Q: The target is Pre-mRNA-splicing factor 38 from Mesangiospermae.

Target sequence: MAEIQTSGRPIDQLLEKVLCMNILSSDYFRDLLRLKTYHEVIDEIYNQVDHVEPWMTGNCRGPSTAFCLLYKFFTMKLTVKQMHGLLKHPDSPYIRAVGFLYLRYYADPKTLWNWYEPFIKDDEVCTRNLLLDPMVA

Starting minibinder: GKFLSFLSIALEDAKNPRLLENALFTLVILLAAAVKKISKNVSEEEKKEYKKKARKIMEEAVEAVEKGDIKSMREIIKRGADLYNEIKEKSS

Computed backbone of the complex, before any changes:
Amino acid sequence: MAEIQTSGRPIDQLLEKVLCMNILSSDYFRDLLRLKTYHEVIDEIYNQVDHVEPWMTGNCRGPSTAFCLLYKFFTMKLTVKQMHGLLKHPDSPYIRAVGFLYLRYYADPKTLWNWYEPFIKDDEVCTRNLLLDPMVA
Amino acid sequence: GKFLSFLSIALEDAKNPRLLENALFTLVILLAAAVKKISKNVSEEEKKEYKKKARKIMEEAVEAVEKGDIKSMREIIKRGADLYNEIKEKSS
Repeated sequence: MAEIQTSGRPIDQLLEKVLCMNILSSDYFRDLLRLKTYHEVIDEIYNQVDHVEPWMTGNCRGPSTAFCLLYKFFTMKLTVKQMHGLLKHPDSPYIRAVGFLYLRYYADPKTLWNWYEPFIKDDEVCTRNLLLDPMVA
Repeated sequence: GKFLSFLSIALEDAKNPRLLENALFTLVILLAAAVKKISKNVSEEEKKEYKKKARKIMEEAVEAVEKGDIKSMREIIKRGADLYNEIKEKSS
């Protein structure tokens, strides 16, 4: 199976340094080690992700479930076929968003337009969160 | 309108190269989504030209990030924001 062309950056350098350290030390991410297949991770996104910001919101602290699961996918080395499954997922915008975020952080940047242009929809949650990201303000 | 103009102004003062990189690729994502919504009253040749301009912004962004060229990153954000606003006006 063809693997996605990656940036070649080490996985622990894909995300902002403090966020990465918090993901790797979190109890939730350590629990994710029990997941062994692509489909198990998709099921976890379906059941546990309700926003795609990097950090928990509201009264909770720590890295978001979305970014812990994104990092889990970084460790699994996704194929082109698996990425198409994420981007075209019919039922969950959060599964699609994790797919677009995987590409944004890990794919070879030269390939991003060819990934995004045919699959991205105007109402994708990843675009709304990026517009409101606190690091911009 | 004013959102991307505000973003461009705020990011001109940013000192963190990672923040500028994130803003550039956010802009590329927004451009990709915007070209898909161009209205019927724009010709197919105009739509192709907007897609070509948006793709060129992405290619310039990739090169500027690879070189660590902060000045170019800021200039590309401004041009991309202007293009995004133009496309959004034609999608209403």

A: All structures and binding outcomes here are computed by a model rather than measured.

Q: What do N22D and V35A do in the binder's second helix?

A: The design is predicted to bind far more weakly. N22 hydrogen-bonds to target R104, while V35 only grazes target W113. The mutant has no reliable pose, and neither mutation can be singled out.

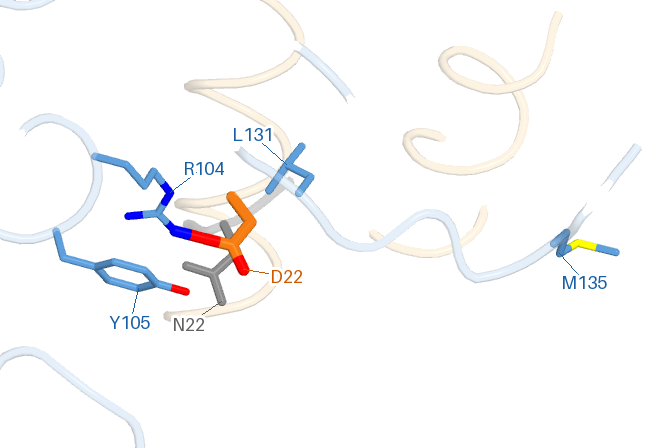
N22D near target R104 and Y105, with the old side chain gray, the new one orange and target residues blue. These views use one predicted model apiece and draw its polar contacts as dashes; the description keeps to bonds found in a majority of the models.

Q: What about N22V with R55W?

A: This ranks far lower than the start, with no dependable pose. Valine cannot make N22's side-chain hydrogen bond, and tryptophan replaces a third-helix arginine that lies against target W113 and hydrogen-bonds to target N114. Either change could be responsible.

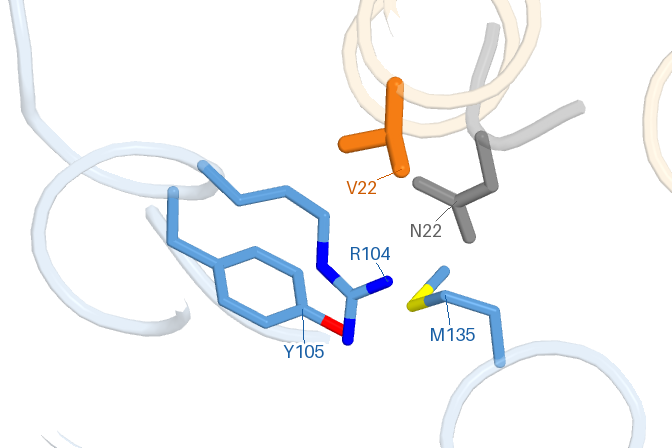
N22V near target R104 and Y105.

Q: And N22D alone?

A: It is predicted to be advantageous and becomes the running best. D22 keeps a hydrogen bond to target R104, now involving backbone, and its negative charge plausibly suits that arginine. Binder A33 gains contact with target I120, while binder L19 leaves target M135. The comparison implicates V35A in the first design's decline.

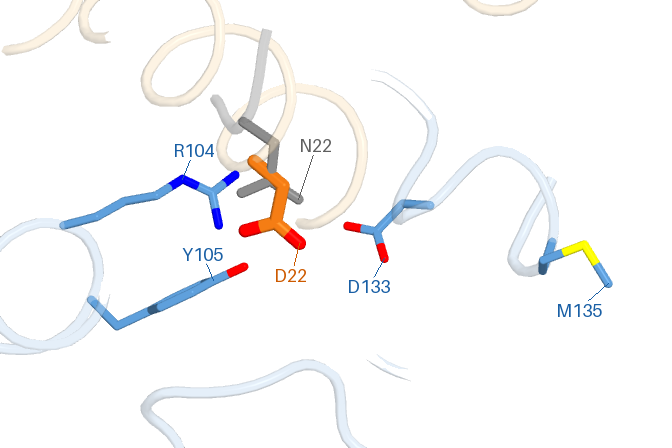
N22D near target R104 and Y105.

Q: With D22 carried forward, how do V62I and E66D fare?

A: The modelled interaction gets much weaker. In the third helix, V62 touches target P109 and K110, but isoleucine keeps only K110. The shorter D66 loses E66's salt bridge to that lysine. Binder E21 also loses its salt bridge to target R9.

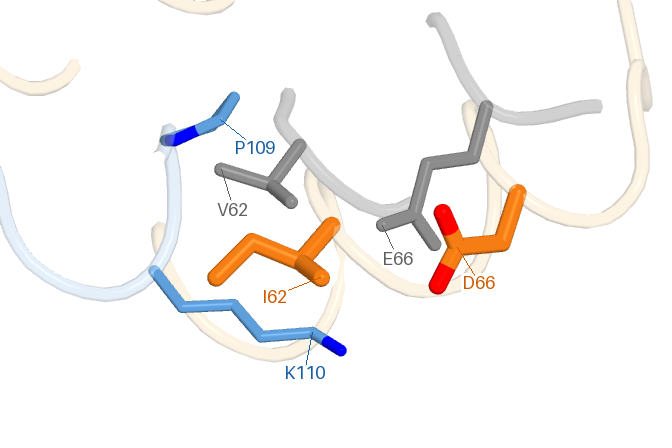
V62I and E66D beside target P109 and K110.

Q: What happens with D22Y and L30I?

A: The design is a far poorer predicted binder, and its placement is uncertain. Tyrosine replaces the small acid at target R104 with a bulky ring, while isoleucine alters a side chain resting on target T127. Their effects cannot be separated.

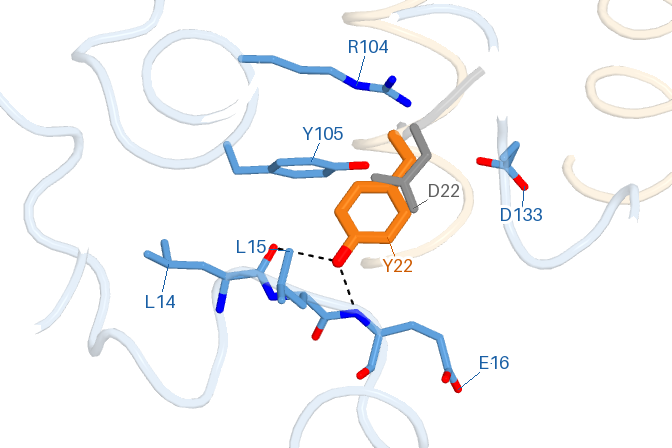
D22Y near target R104 and Y105.

Q: And V62I by itself?

A: It ranks far lower, so E66D is not needed for a large loss. I62 still touches target P109 and K110, and the contacts do not explain the drop. The extra carbon may fit poorly.

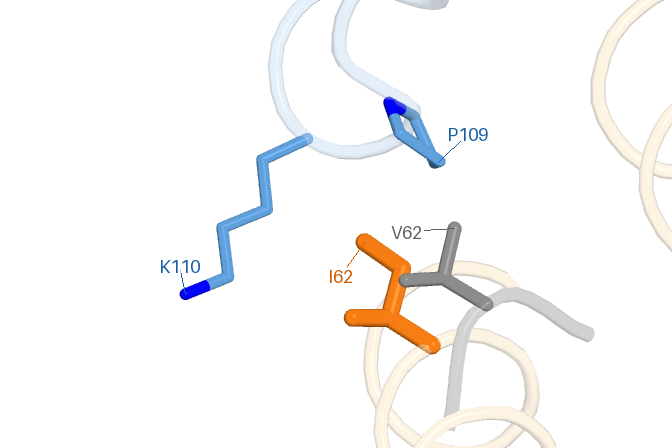
V62I beside target P109 and K110.

Q: What does I29F do in the second helix?

A: It is predicted to bind more tightly and becomes the running best. I29 touches target R104 and Y116, whereas phenylalanine reaches target F100, Y116, I120, C126 and T127. The ring seems to fill a largely hydrophobic pocket more completely. Binder F6 also picks up target L131.

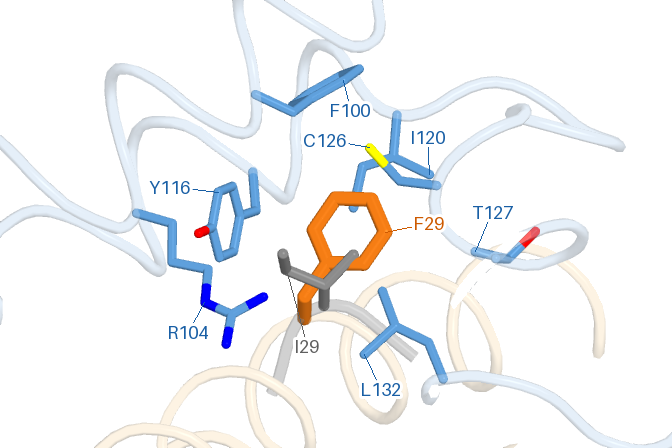
I29F among target F100, Y116, I120, C126 and T127.

Q: How about T26E, one turn away?

A: It is predicted to be tolerated, leaving the running best unchanged. T26 hydrogen-bonds to target R104 in that design, while glutamate only brushes target C126 and T127. The pose shifts and binder F25 gains contact with R104, which may offset the loss.

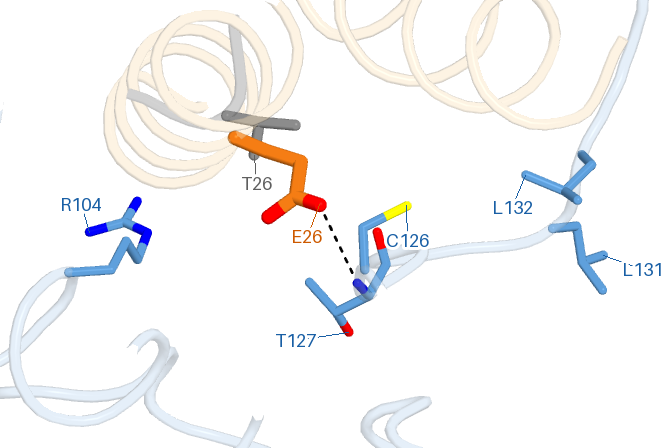
T26E near target R104, C126 and T127.

Q: And G1N, at the binder's N-terminus?

A: It ranks about the same and is not kept. Neither residue makes lasting contact with the target. Binder F6 loses target L131, apparently at little cost.

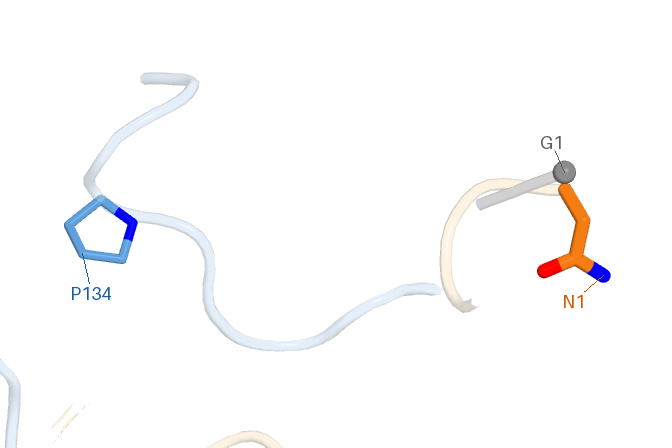
G1N with target P134.

Q: What do F29Y and A32T do together?

A: They are predicted to be severely damaging, and no trustworthy pose emerges. They add hydroxyl groups at the pocket around target F100 and where A32 meets target W113. Burying polar groups without partners could be costly, though neither mutation is isolated.

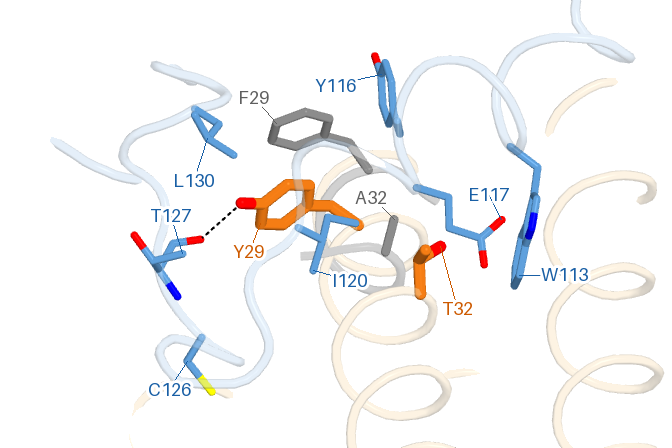
F29Y and A32T near target W113, Y116 and I120.

Q: What about Y84L in the fourth helix?

A: Predicted binding is essentially unchanged, and the running best stays. Neither tyrosine nor leucine steadily touches the target, which probably explains the indifference.

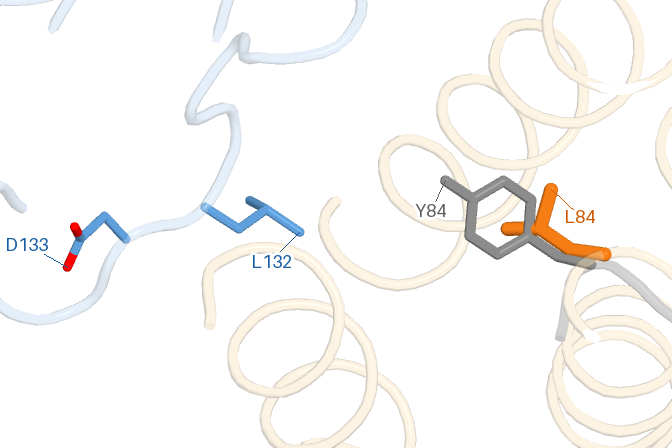
Y84L with target L132 and D133.

Q: And E21Q in the second helix?

A: The modelled interaction gets far weaker. E21 forms a salt bridge with target R9, which glutamine scarcely touches. Since the two side chains are similar in size, the negative charge is probably what matters.

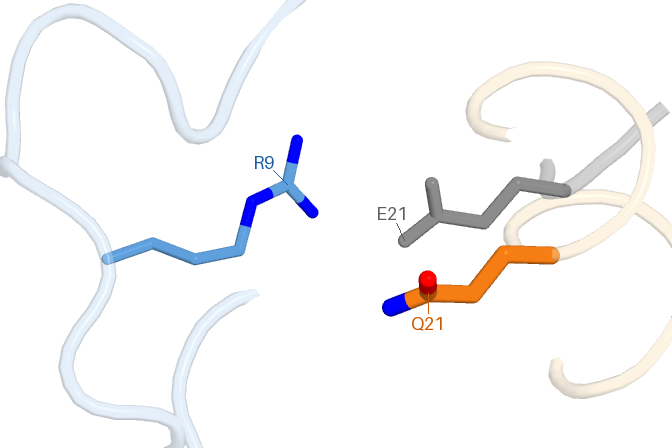
E21Q beside target R9.

Q: How does L7Y with A32V fare?

A: It is a better predicted binder and becomes the running best. A32 touches only target W113, while valine also reaches target Y116, E117 and I120. Position 7, in the first helix, has no steady target contact before or after. Fuller packing by valine is a plausible explanation, but the credit belongs to the pair.

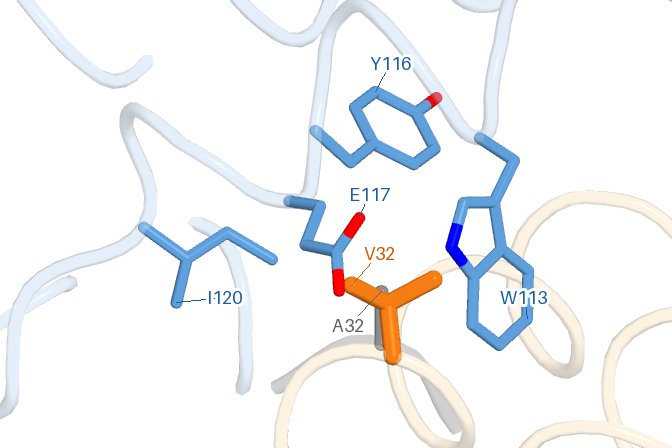
A32V among target W113, Y116, E117 and I120.

Q: What does A54Y do in the third helix?

A: It ranks far lower. Tyrosine keeps alanine's contact with target W113 and adds a hydrogen bond to target E117. However, binder V32, A33 and K51 lose contacts with target E117, I120 and W113, respectively. The large ring probably crowds its neighbors, outweighing the new bond.

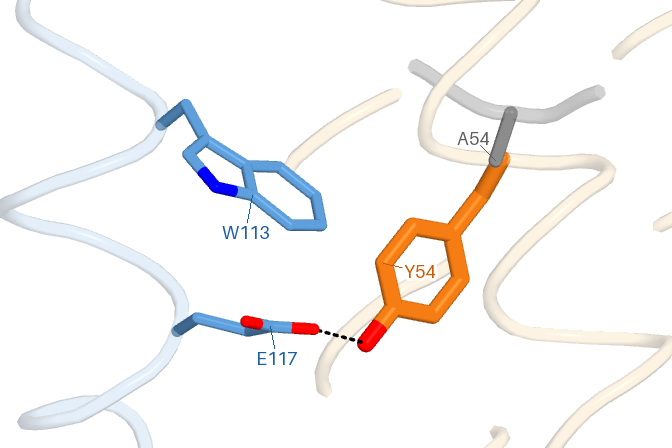
A54Y beside target W113 and E117.

Q: And Y7I with F29V?

A: The design is predicted to bind much more weakly. Position 7 still has no steady contact, but V29 gives up phenylalanine's whole pocket and touches only target L131. The pose shifts, with binder E21 switching from target R9 to R104. The emptied pocket is the likelier cause, though Y7I may contribute.

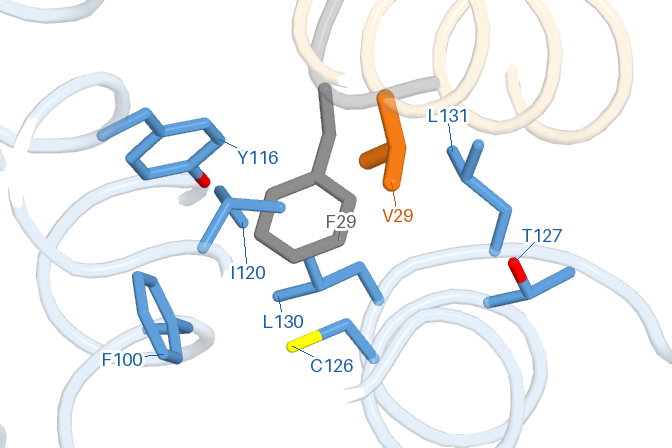
F29V near target F100, Y116, I120 and L131.

Q: What happens with D22A?

A: It is predicted to be highly damaging, leaving no reliable pose. D22 only lightly touches target R104, Y105 and L132 in the running best, so its contacts do not explain so large an effect. A small polar side chain may help seat the helix, which would fit every variant at this position.

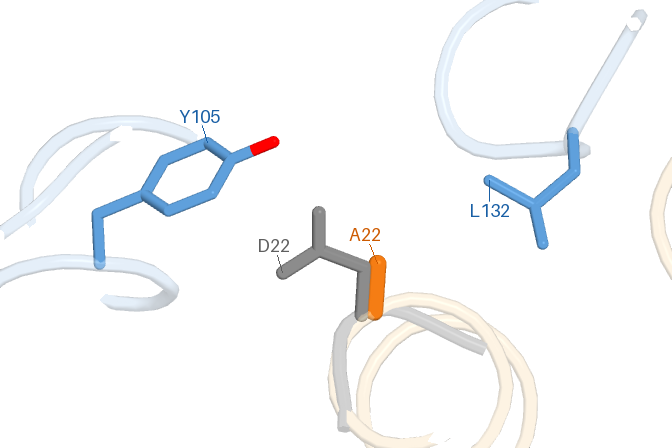
D22A laid onto the earlier design's pose, near target Y105 and L132.

Q: How do F6L and R18Y fare?

A: The modelled interaction gets stronger, and both are kept. R18 sits near the like-charged target R9 and hydrogen-bonds to the backbone of target L14. Tyrosine instead bonds to the backbone of target Q13 and rests against target L15 and E16. L6 gives up F6's contacts with target L131 and D133, while binder D22 gains a salt bridge to target R104 and a hydrogen bond to target Y105. Relief of charge repulsion may help, but neither mutation is tested alone.

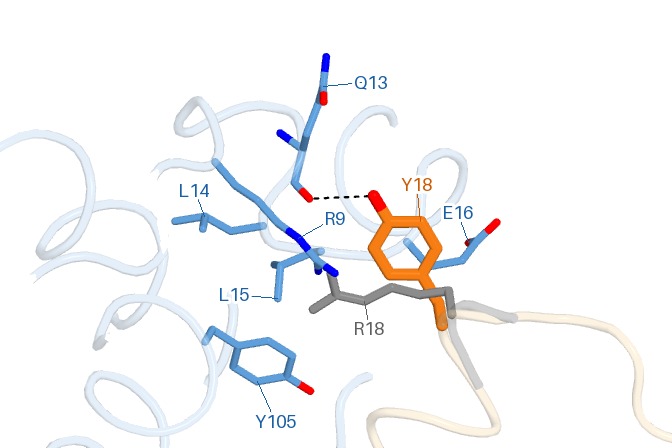
R18Y near target R9, Q13, L15 and E16.

Q: Which design is best overall?

A: This last one, carrying F6L, L7Y, R18Y, N22D, I29F and A32V. It ranks far higher than the start, and its interface is predicted with confidence.

Final sequence: GKFLSLYSIALEDAKNPYLLEDALFTLVFLLVAAVKKISKNVSEEEKKEYKKKARKIMEEAVEAVEKGDIKSMREIIKRGADLYNEIKEKSS

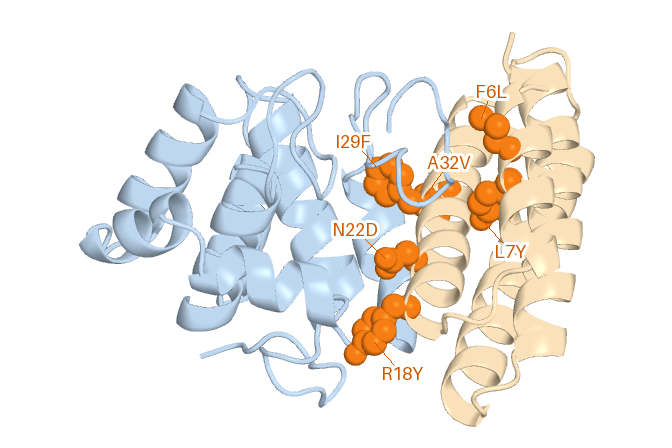
The final complex, with the target pale blue, the binder pale orange and side chains that differ from the start as orange spheres.

Q: What does this target want from a binder?

A: The predictions favor a second helix combining acidic and hydrophobic side chains. Binder E21 pairs with target R9, and D22 with target R104 and Y105. Phenylalanine at binder position 29 fills the pocket formed by target F100, Y116, I120 and C126. Valine at 32, against target W113, and tyrosine at 18, against target L15 and E16, also appear favorable, though each arrives with another mutation.

On the binder's third helix, the predictions favor keeping a small A54 against target W113 and V62 against target P109 and K110. R55 and E66 supply polar contacts to target N114 and K110, but their individual value is untested. Binder positions 1, 26 and 84 tolerate the substitutions tried.

The changes to avoid are neutralizing E21, reducing D22 to alanine, adding bulk at 54 or 62, and probably shrinking F29 or V35.